# Side-chain changes in a minibinder against a WXG100 family protein

The binder covered a mostly helical surface of a WXG100 family type VII secretion target, where exposed tryptophans lay among charged and polar side chains. The starting design was a 63-residue minibinder that met this surface mainly through its second and third helices.

Target sequence: MESELSDVRDELIELQQATDEAHAELTRLQEELGDAAQWTEEQHVTWRDAWEDAREPWWLLDTALEHYSDTIGLDRDELEAMVQKAAGHVPPPVED

Starting binder sequence: RRRRRRRWSKRAREIVEEAEENVDSAESAREFLAEILSQQKFFSPYDLFFLFDVYLELLERLQ

Folding the sequences together gives this model.
């Protein structure tokens, strides 16, 4: 029982890390590319590839969080916060 | 293929409905994406990825 929960926790942490890494890359790329209305086709394809890389781990993470929170009866937001903390999730920077 | 609607906020769904009525070209689709990115701080990750998915569906349909 406890080892099953540890396995679930480890799976969620891996998914969160993959999602965070892809999202960070997407965000960095968006800042580099500038205003999306002005992107060239090459810039748009670059962004689309980065988003597609981020979509899969995010969808897997979202589905797993919902599934396990529902199965265990844990608050989804509480589970997500625990996983984010364990995965080293970086909070949004302070506004300028 | 049943999706739970609660994952998407009311705001995000309203934006999608407006986009489906008003986005009629690749140029307007790009402006839609640019607006989403300018408001990125106000959306949860669920909303953002949903909106990006809508953008690409609109763009594909218009091409």
């Amino acid at each position: 029982m406890e080892s099953e929960l540890s396995d679930v926790r480890d799976e969620l942490i891996e998914l969160q890390q993959a999602t965070d890494e892809a999202h960070a890359e997407l965000t960095r790329l968006q800042e580099e590319l500038g205003d999306a209305a002005q992107w060239t086709e090459e810039q748009h394809v670059t962004w689309r590839d980065a988003w597609e890389d981020a979509r899969e781990p995010w969808w897997l993470l979202d589905t797993a969080l919902e599934h396990y929170s529902d199965t265990i009866g844990l608050d989804r937001d509480e589970l997500e916060a625990m996983v984010q903390k364990a995965a080293g999730h970086v909070p949004p920077p302070v506004e300028d | 293929r049943r999706r739970r609607r609660r994952r998407w906020s009311k705001r995000a769904r309203e934006i999608v409905e407006e986009a489906e009525e008003n986005v009629d070209s690749a140029e307007s689709a790009r402006e839609f994406l640019a607006e989403i990115l300018s408001q990125q701080k106000f959306f949860s990750p669920y909303d953002l990825f949903f909106l990006f998915d809508v953008y690409l569906e609109l763009l594909e349909r218009l091409q």

All structures and binding outcomes were computed, and only experiments could confirm them. Each candidate carried mutations in the binder and was compared with the baseline, the best design up to that point.

## Candidate 1

Mutating Leu56 to Asn, in helix 3, reduced predicted binding. Leucine had packed against target Trp47, Arg48 and Trp51, whereas asparagine kept only Arg48. A short polar amide was probably a poor cover for the tryptophan rings, and new packing elsewhere did not compensate. The starting design remained the baseline.

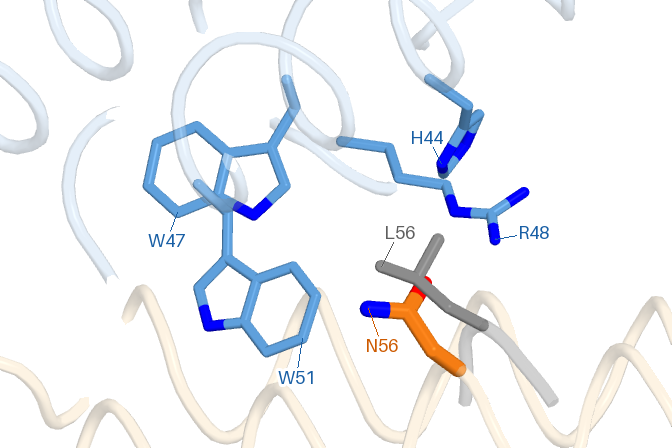
Leu56 to Asn beside target Trp47, Arg48 and Trp51, with the old side chain gray, the new one orange and target residues blue. Only one of the repeated predictions is pictured each time, with dashes for its possible hydrogen bonds; the text counts only contacts that most of the models share.

## Candidate 2

The combination of Arg4 to Ser, Leu33 to Phe and Phe49 to Met underperformed in silico and was dropped. Loop residue Arg4 had only grazed the target, but Leu33 in helix 2 had packed against target Ala36, Trp39 and Trp47, and Phe49 in helix 3 against Ala54, Arg55 and Trp58. The mutant could not be placed reliably, leaving the cause unresolved.

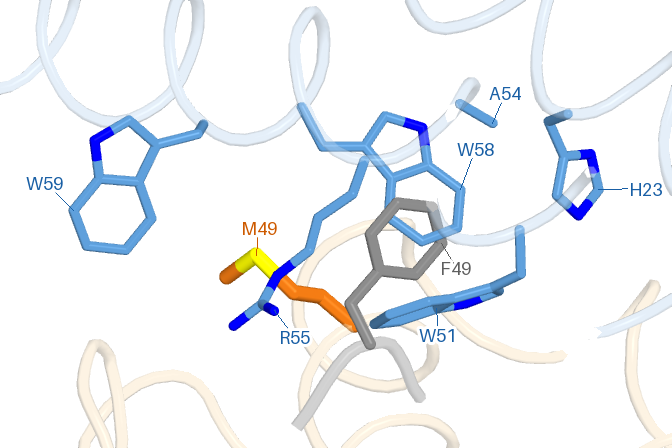
Phe49 to Met, shown with target Ala54, Arg55 and Trp58.

## Candidate 3

With Phe52 to Asn and Leu59 to Tyr, both in helix 3, computed binding went down, and the pair was discarded. Phe52 had rested on target Trp47 and Trp51, while Leu59 had scarcely reached His44. No dependable binding geometry emerged, plausibly because a hydrophobic partner of the tryptophans had been removed.

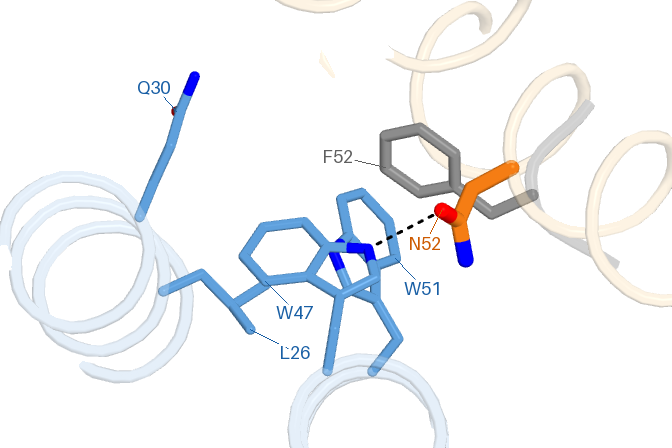
Phe52 to Asn, shown with target Trp47 and Trp51.

## Candidate 4

Arg7 to Ala, Arg30 to Lys and Pro45 to Leu together left predicted binding essentially unchanged. Loop position 7 lost its salt bridge to target Asp62. In helix 2, Lys30 gave up arginine's hydrogen bond to the target's Trp39 backbone but paired with Glu41. In helix 3, Leu45 gained packing on target Thr19, His23 and His89. The binder shifted, with gains and losses apparently balancing, and the baseline stood.

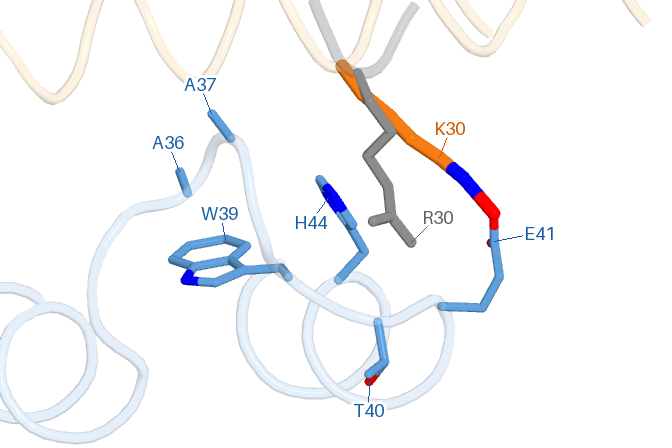
Arg30 to Lys, shown with target Trp39, Glu41 and His44.

## Candidate 5

Three mutations in helix 3, Phe52 to His, Tyr55 to Arg and Leu59 to Arg, were predicted to bind far worse and were rejected. Phe52 had covered target Trp47 and Trp51, and Tyr55 had packed on Trp47 and hydrogen-bonded to His44. The mutant's position was uncertain. Added polarity and positive charge may have suited this aromatic patch, next to target Arg48, poorly.

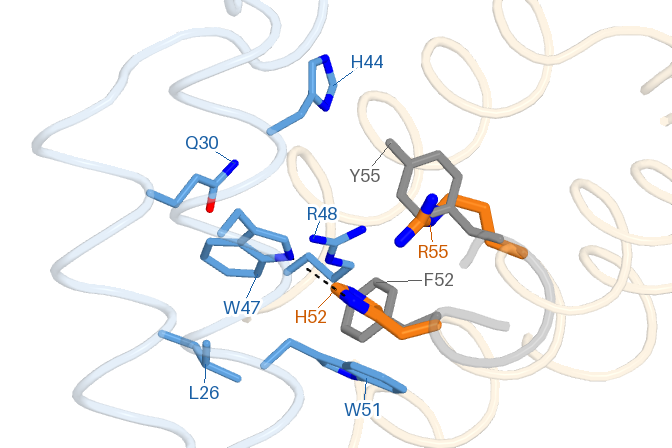
Phe52 to His and Tyr55 to Arg, shown with target His44, Trp47, Arg48 and Trp51.

## Candidate 6

Arg4 to Ile with Arg30 to Lys was expected to give a weaker binder and was not kept. Ile4 made no stable contact. Lys30 still lay against target His44 but lost Ala37 and the Trp39 backbone hydrogen bond, this time without pairing with Glu41. The binder also shifted, and neither mutation could be blamed alone.

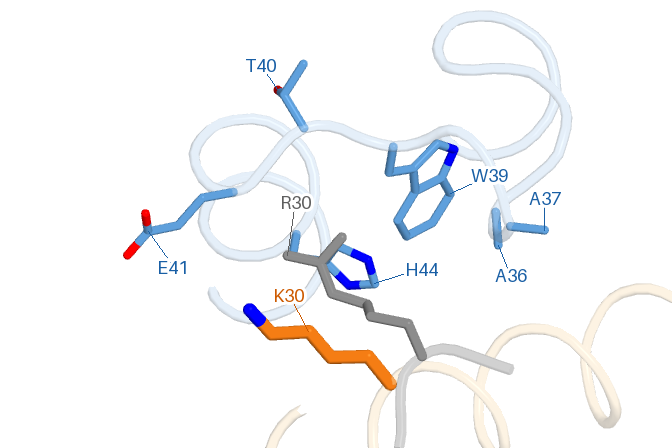
Arg30 to Lys, shown with target Ala37, Trp39 and His44.

## Candidate 7

Phe43 to Leu, Phe52 to Met and Leu56 to Tyr jointly improved predicted binding, and this candidate became the baseline. Met52 preserved the packing on target Trp47 and Trp51, consistent with a need for hydrophobic bulk rather than a ring. Tyr56 lost Trp47 but lay against target Arg48 and Trp51, both suitable partners for an aromatic face. Leu43, in a loop, only brushed the target. The binder settled differently, bringing its Leu37 onto target Trp47, and the credit could not be divided.

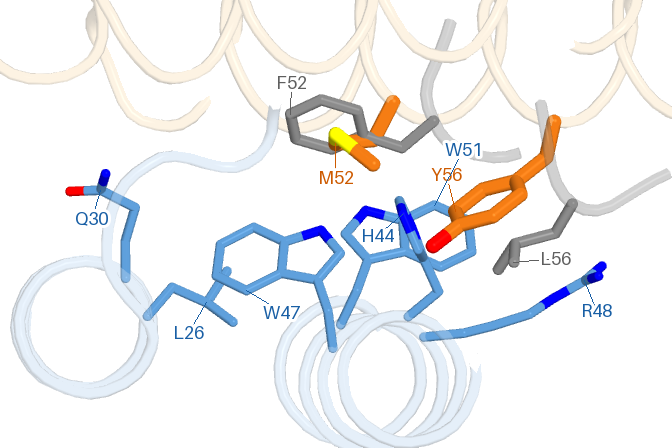
Leu56 to Tyr and Phe52 to Met, shown with target Trp47, Arg48 and Trp51.

## Candidate 8

Computed binding fell with Leu33 to Phe, Phe42 to Asn and Asp53 to Leu, and none was retained. Phe33 extended its packing from target Trp39 to Ala36, His44 and Trp47. However, Asn42 in helix 2 lost phenylalanine's contacts with target Pro93 and Glu95, and Leu53 in helix 3 reached Trp58 but could not keep the salt bridge to Arg55. These losses may have outweighed the extra packing.

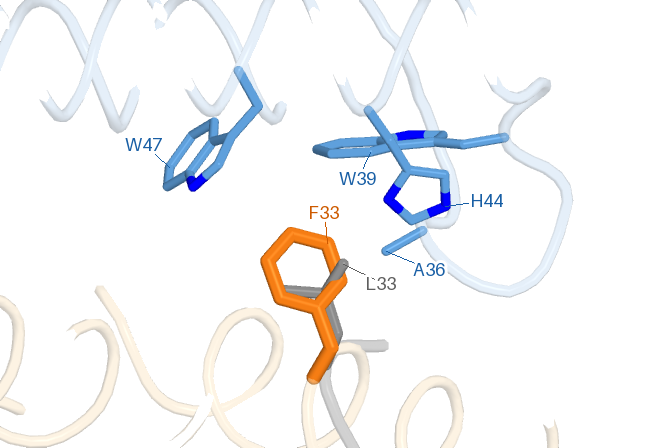
Leu33 to Phe, shown with target Ala36, Trp39, His44 and Trp47.

## Candidate 9

A candidate carrying Phe42 to Tyr, Pro45 to Gln, Asp53 to Glu and Glu60 to Asp outperformed the baseline in silico and replaced it. Proline had only packed on target Thr19 and His23, whereas glutamine's amide added hydrogen bonds to Gln16, Asp20 and His23. The longer Glu53 kept the salt bridge to target Arg55 and gained a hydrogen bond to Trp59. Asp60, in helix 3, formed a new salt bridge with target Arg48, while Tyr42 retained Glu95 but lost Pro93. Better polar pairing was a likely explanation, although no mutation was tested alone.

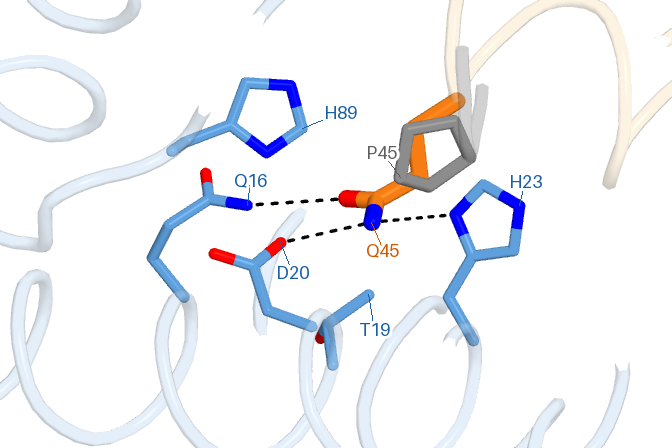
Pro45 to Gln, shown with target Gln16, Thr19, Asp20, His23 and His89.

## Candidate 10

Glu14 to Arg and Phe50 to Met raised computed binding, and both were carried forward. Position 14, in helix 1, had no lasting target contact with either side chain. Met50, in helix 3, packed on target Trp58 as phenylalanine had. The contacts did not explain the gain.

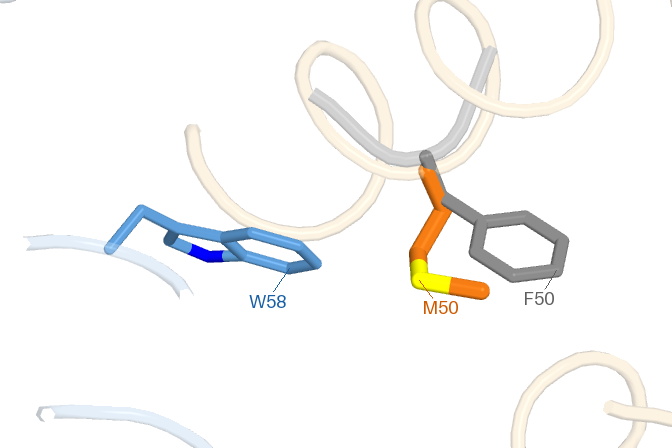
Phe50 to Met, shown with target Trp58.

## Candidate 11

Arg4 to Tyr, Arg30 to Gln, Leu43 to Ala and Phe49 to Val sharply reduced predicted binding and were discarded. Tyr4 lost arginine's contacts with target Trp59 and Asp62. Neutral Gln30 exchanged the Glu41 salt bridge and His44 contacts for a hydrogen bond to the target's Ala36 backbone. The small Val49 kept target Trp58 and met Arg55 but lost His23 and Ala54, while position 43 remained peripheral. Several losses may have contributed.

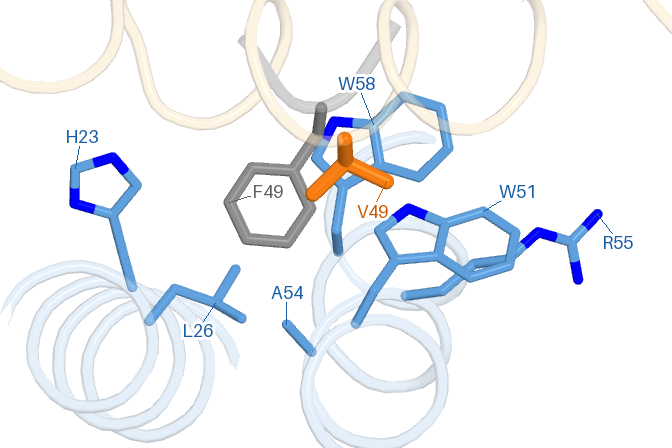
Phe49 to Val, shown with target His23, Ala54, Arg55 and Trp58.

## Candidate 12

Arg30 to Lys alone made no appreciable difference to predicted binding, so arginine stayed. Lysine kept the salt bridge to target Glu41 and the packing on His44, losing only the hydrogen bond to His44. A long, positively charged side chain appeared sufficient on this baseline.

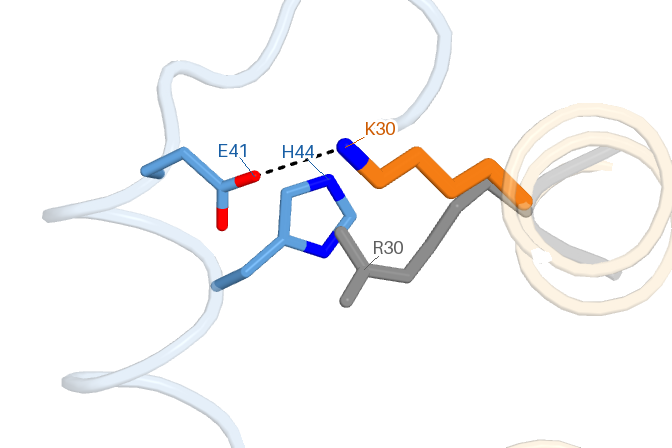
Arg30 to Lys, shown with target Glu41 and His44.

## Candidate 13

With Leu48 to Phe, in helix 3, computed binding held level and the baseline was kept. Both side chains packed on target His23, so the larger ring found no additional partner. The binder's Gln40 switched its hydrogen bond from target Gln30 to His23.

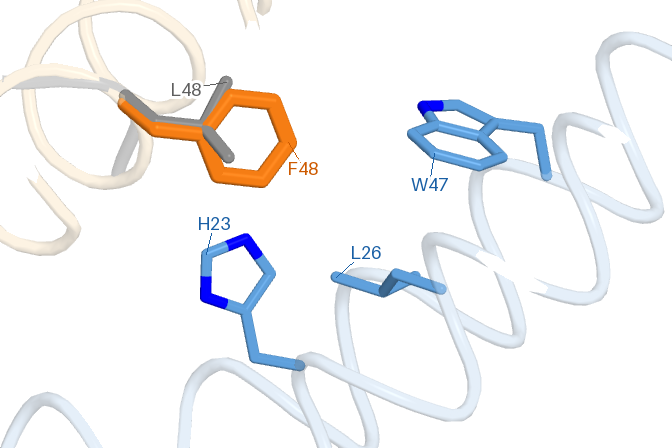
Leu48 to Phe, shown with target His23, Leu26 and Trp47.

## Candidate 14

The Phe49 to Leu mutant was predicted to bind worse and was set aside. Leucine kept target Ala54 and Trp58 and gained Arg55 and a backbone hydrogen bond with Trp51, but no longer reached His23. Contacts made by binder Arg4, Arg7 and Gln40 were also lost. The branched side chain may have filled this site less well than a flat ring.

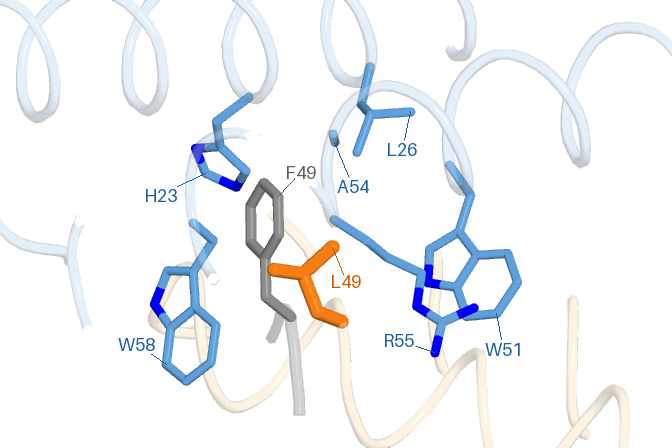
Phe49 to Leu, shown with target His23, Ala54, Arg55 and Trp58.

## Candidate 15

Ala34 to Phe with Tyr56 to Asn was expected to be a much weaker binder and was rejected. Phe34, in helix 2, added target Ala36 to the existing Ala37 contact. Asn56 only skimmed target Arg48 and Trp51, where tyrosine had packed. Since asparagine had also underperformed in candidate 1, position 56 was the likelier cause, although Phe34 was not tested separately.

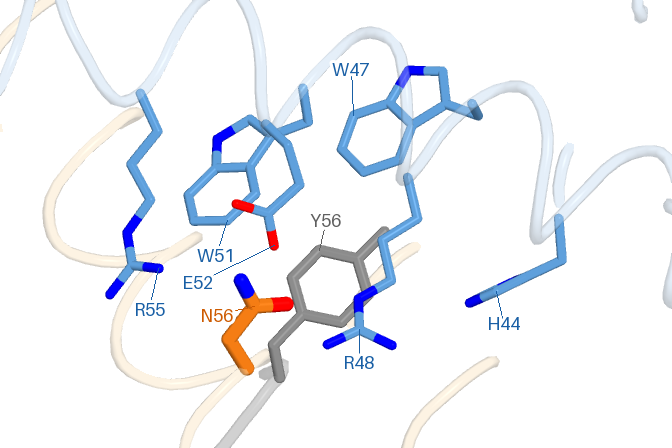
Tyr56 to Asn, shown with target Arg48 and Trp51.

## Candidate 16

Predicted binding stayed about the same after Arg11 to Leu and Leu48 to Tyr, and neither was adopted. Leu11, in helix 1, lost a marginal contact with target Glu95. Tyr48 packed on target His23 just as leucine and phenylalanine had, suggesting a tolerant position.

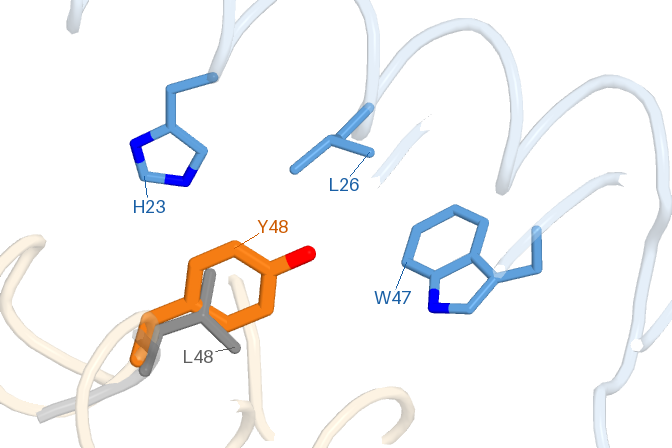
Leu48 to Tyr, shown with target His23, Leu26 and Trp47.

## Candidate 17

Phe49 to Arg performed on a par with the baseline in silico, and phenylalanine was retained. Arginine lost target His23 and Ala54 but packed on Trp51 and Trp58. Its flat, charged guanidinium group can stack on tryptophan, which may explain why it was tolerated where leucine was not.

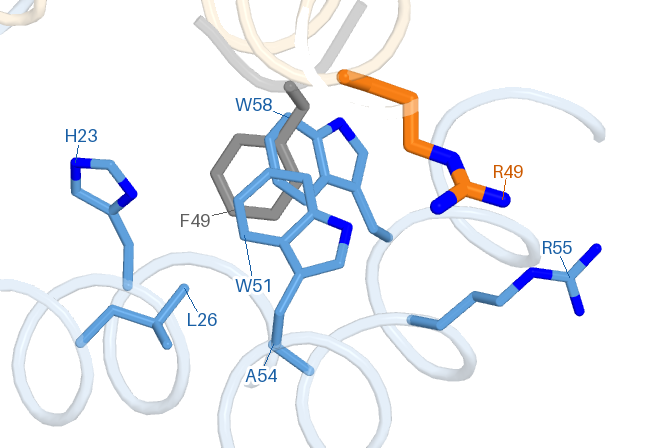
Phe49 to Arg, shown with target His23, Trp51, Ala54 and Trp58.

## Candidate 18

Leu37 to Phe, in helix 2, left computed binding about where it was and was not carried forward. Phenylalanine kept leucine's packing on target Gln30, Trp39 and Trp47 and added Ala36, but the binder's Leu33 lost Trp39. The extra bulk seemed only to redistribute the packing.

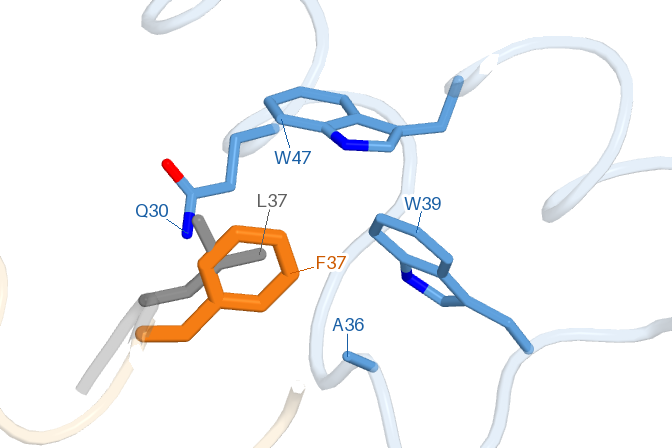
Leu37 to Phe, shown with target Gln30, Ala36, Trp39 and Trp47.

## Candidate 19

Arg4 to Asp improved predicted binding and gave a new baseline. Arginine had packed on target Trp59 and formed a salt bridge with Asp62, whereas aspartate made no persistent contact. Elsewhere, binder Glu53 gained packing on target Trp58, and binder Arg30 lost its hydrogen bond to His44. These contacts offered no clear explanation, but the loop salt bridge was evidently dispensable.

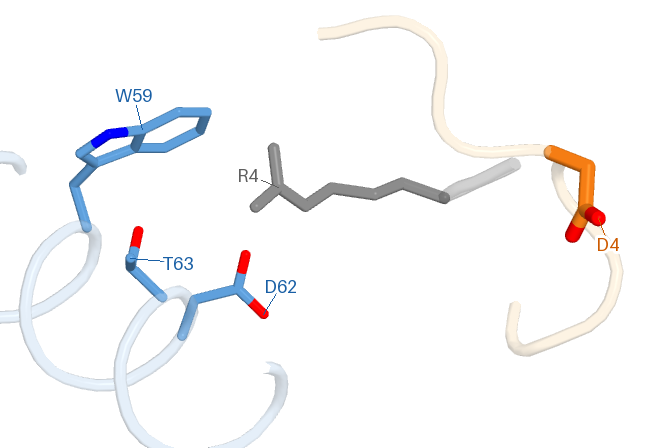
Arg4 to Asp, shown with target Trp59, Asp62 and Thr63.

## Final design and interface preferences

Candidate 19 was the best design overall, combining its mutation with those of candidates 7, 9 and 10. It was predicted to bind far better than the starting design, and its interface was modelled with confidence.

Final binder sequence: RRRDRRRWSKRARRIVEEAEENVDSAESAREFLAEILSQQKYLSQYDLFMLMEVYYELLDRLQ

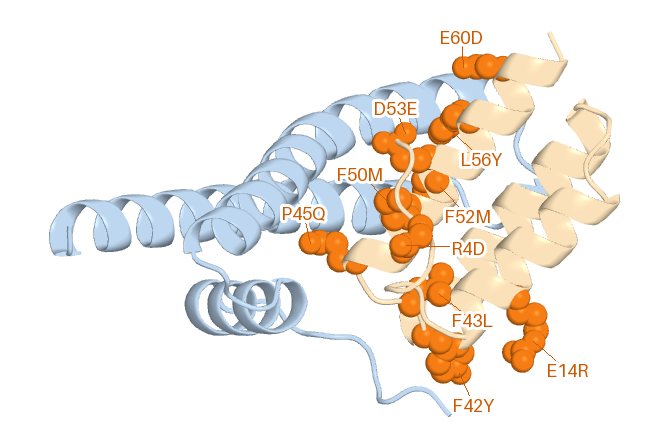
The final complex, with the target pale blue, the binder pale orange and side chains that differ from the start as orange spheres.

The predictions favored broad hydrophobic cover of the target's tryptophans. Binder Leu33 and Leu37 covered Trp39, Leu37 and Met52 covered Trp47, Met52 and Tyr56 covered Trp51, and Tyr46, Phe49 and Met50 covered Trp58. Positions 52 and 56 appeared to need large, mostly nonpolar side chains, and position 49 a large one with a flat end, either phenylalanine or arginine. Enlarging positions 37 or 48 brought no predicted benefit.

Around this core, the predictions favored matched polar partners: arginine or lysine at binder position 30 for target Glu41, acidic side chains at 53 and 60 for target Arg55 and Arg48, and glutamine at 45 for target Gln16, Asp20 and His23. Much of this evidence came from combined mutations.

The calculations most clearly disfavored asparagine at position 56 and leucine at 49. Polar residues at 52, valine or methionine at 49, and neutral replacements at 30 or 53 appeared only in combinations with reduced predicted binding, and so warranted caution.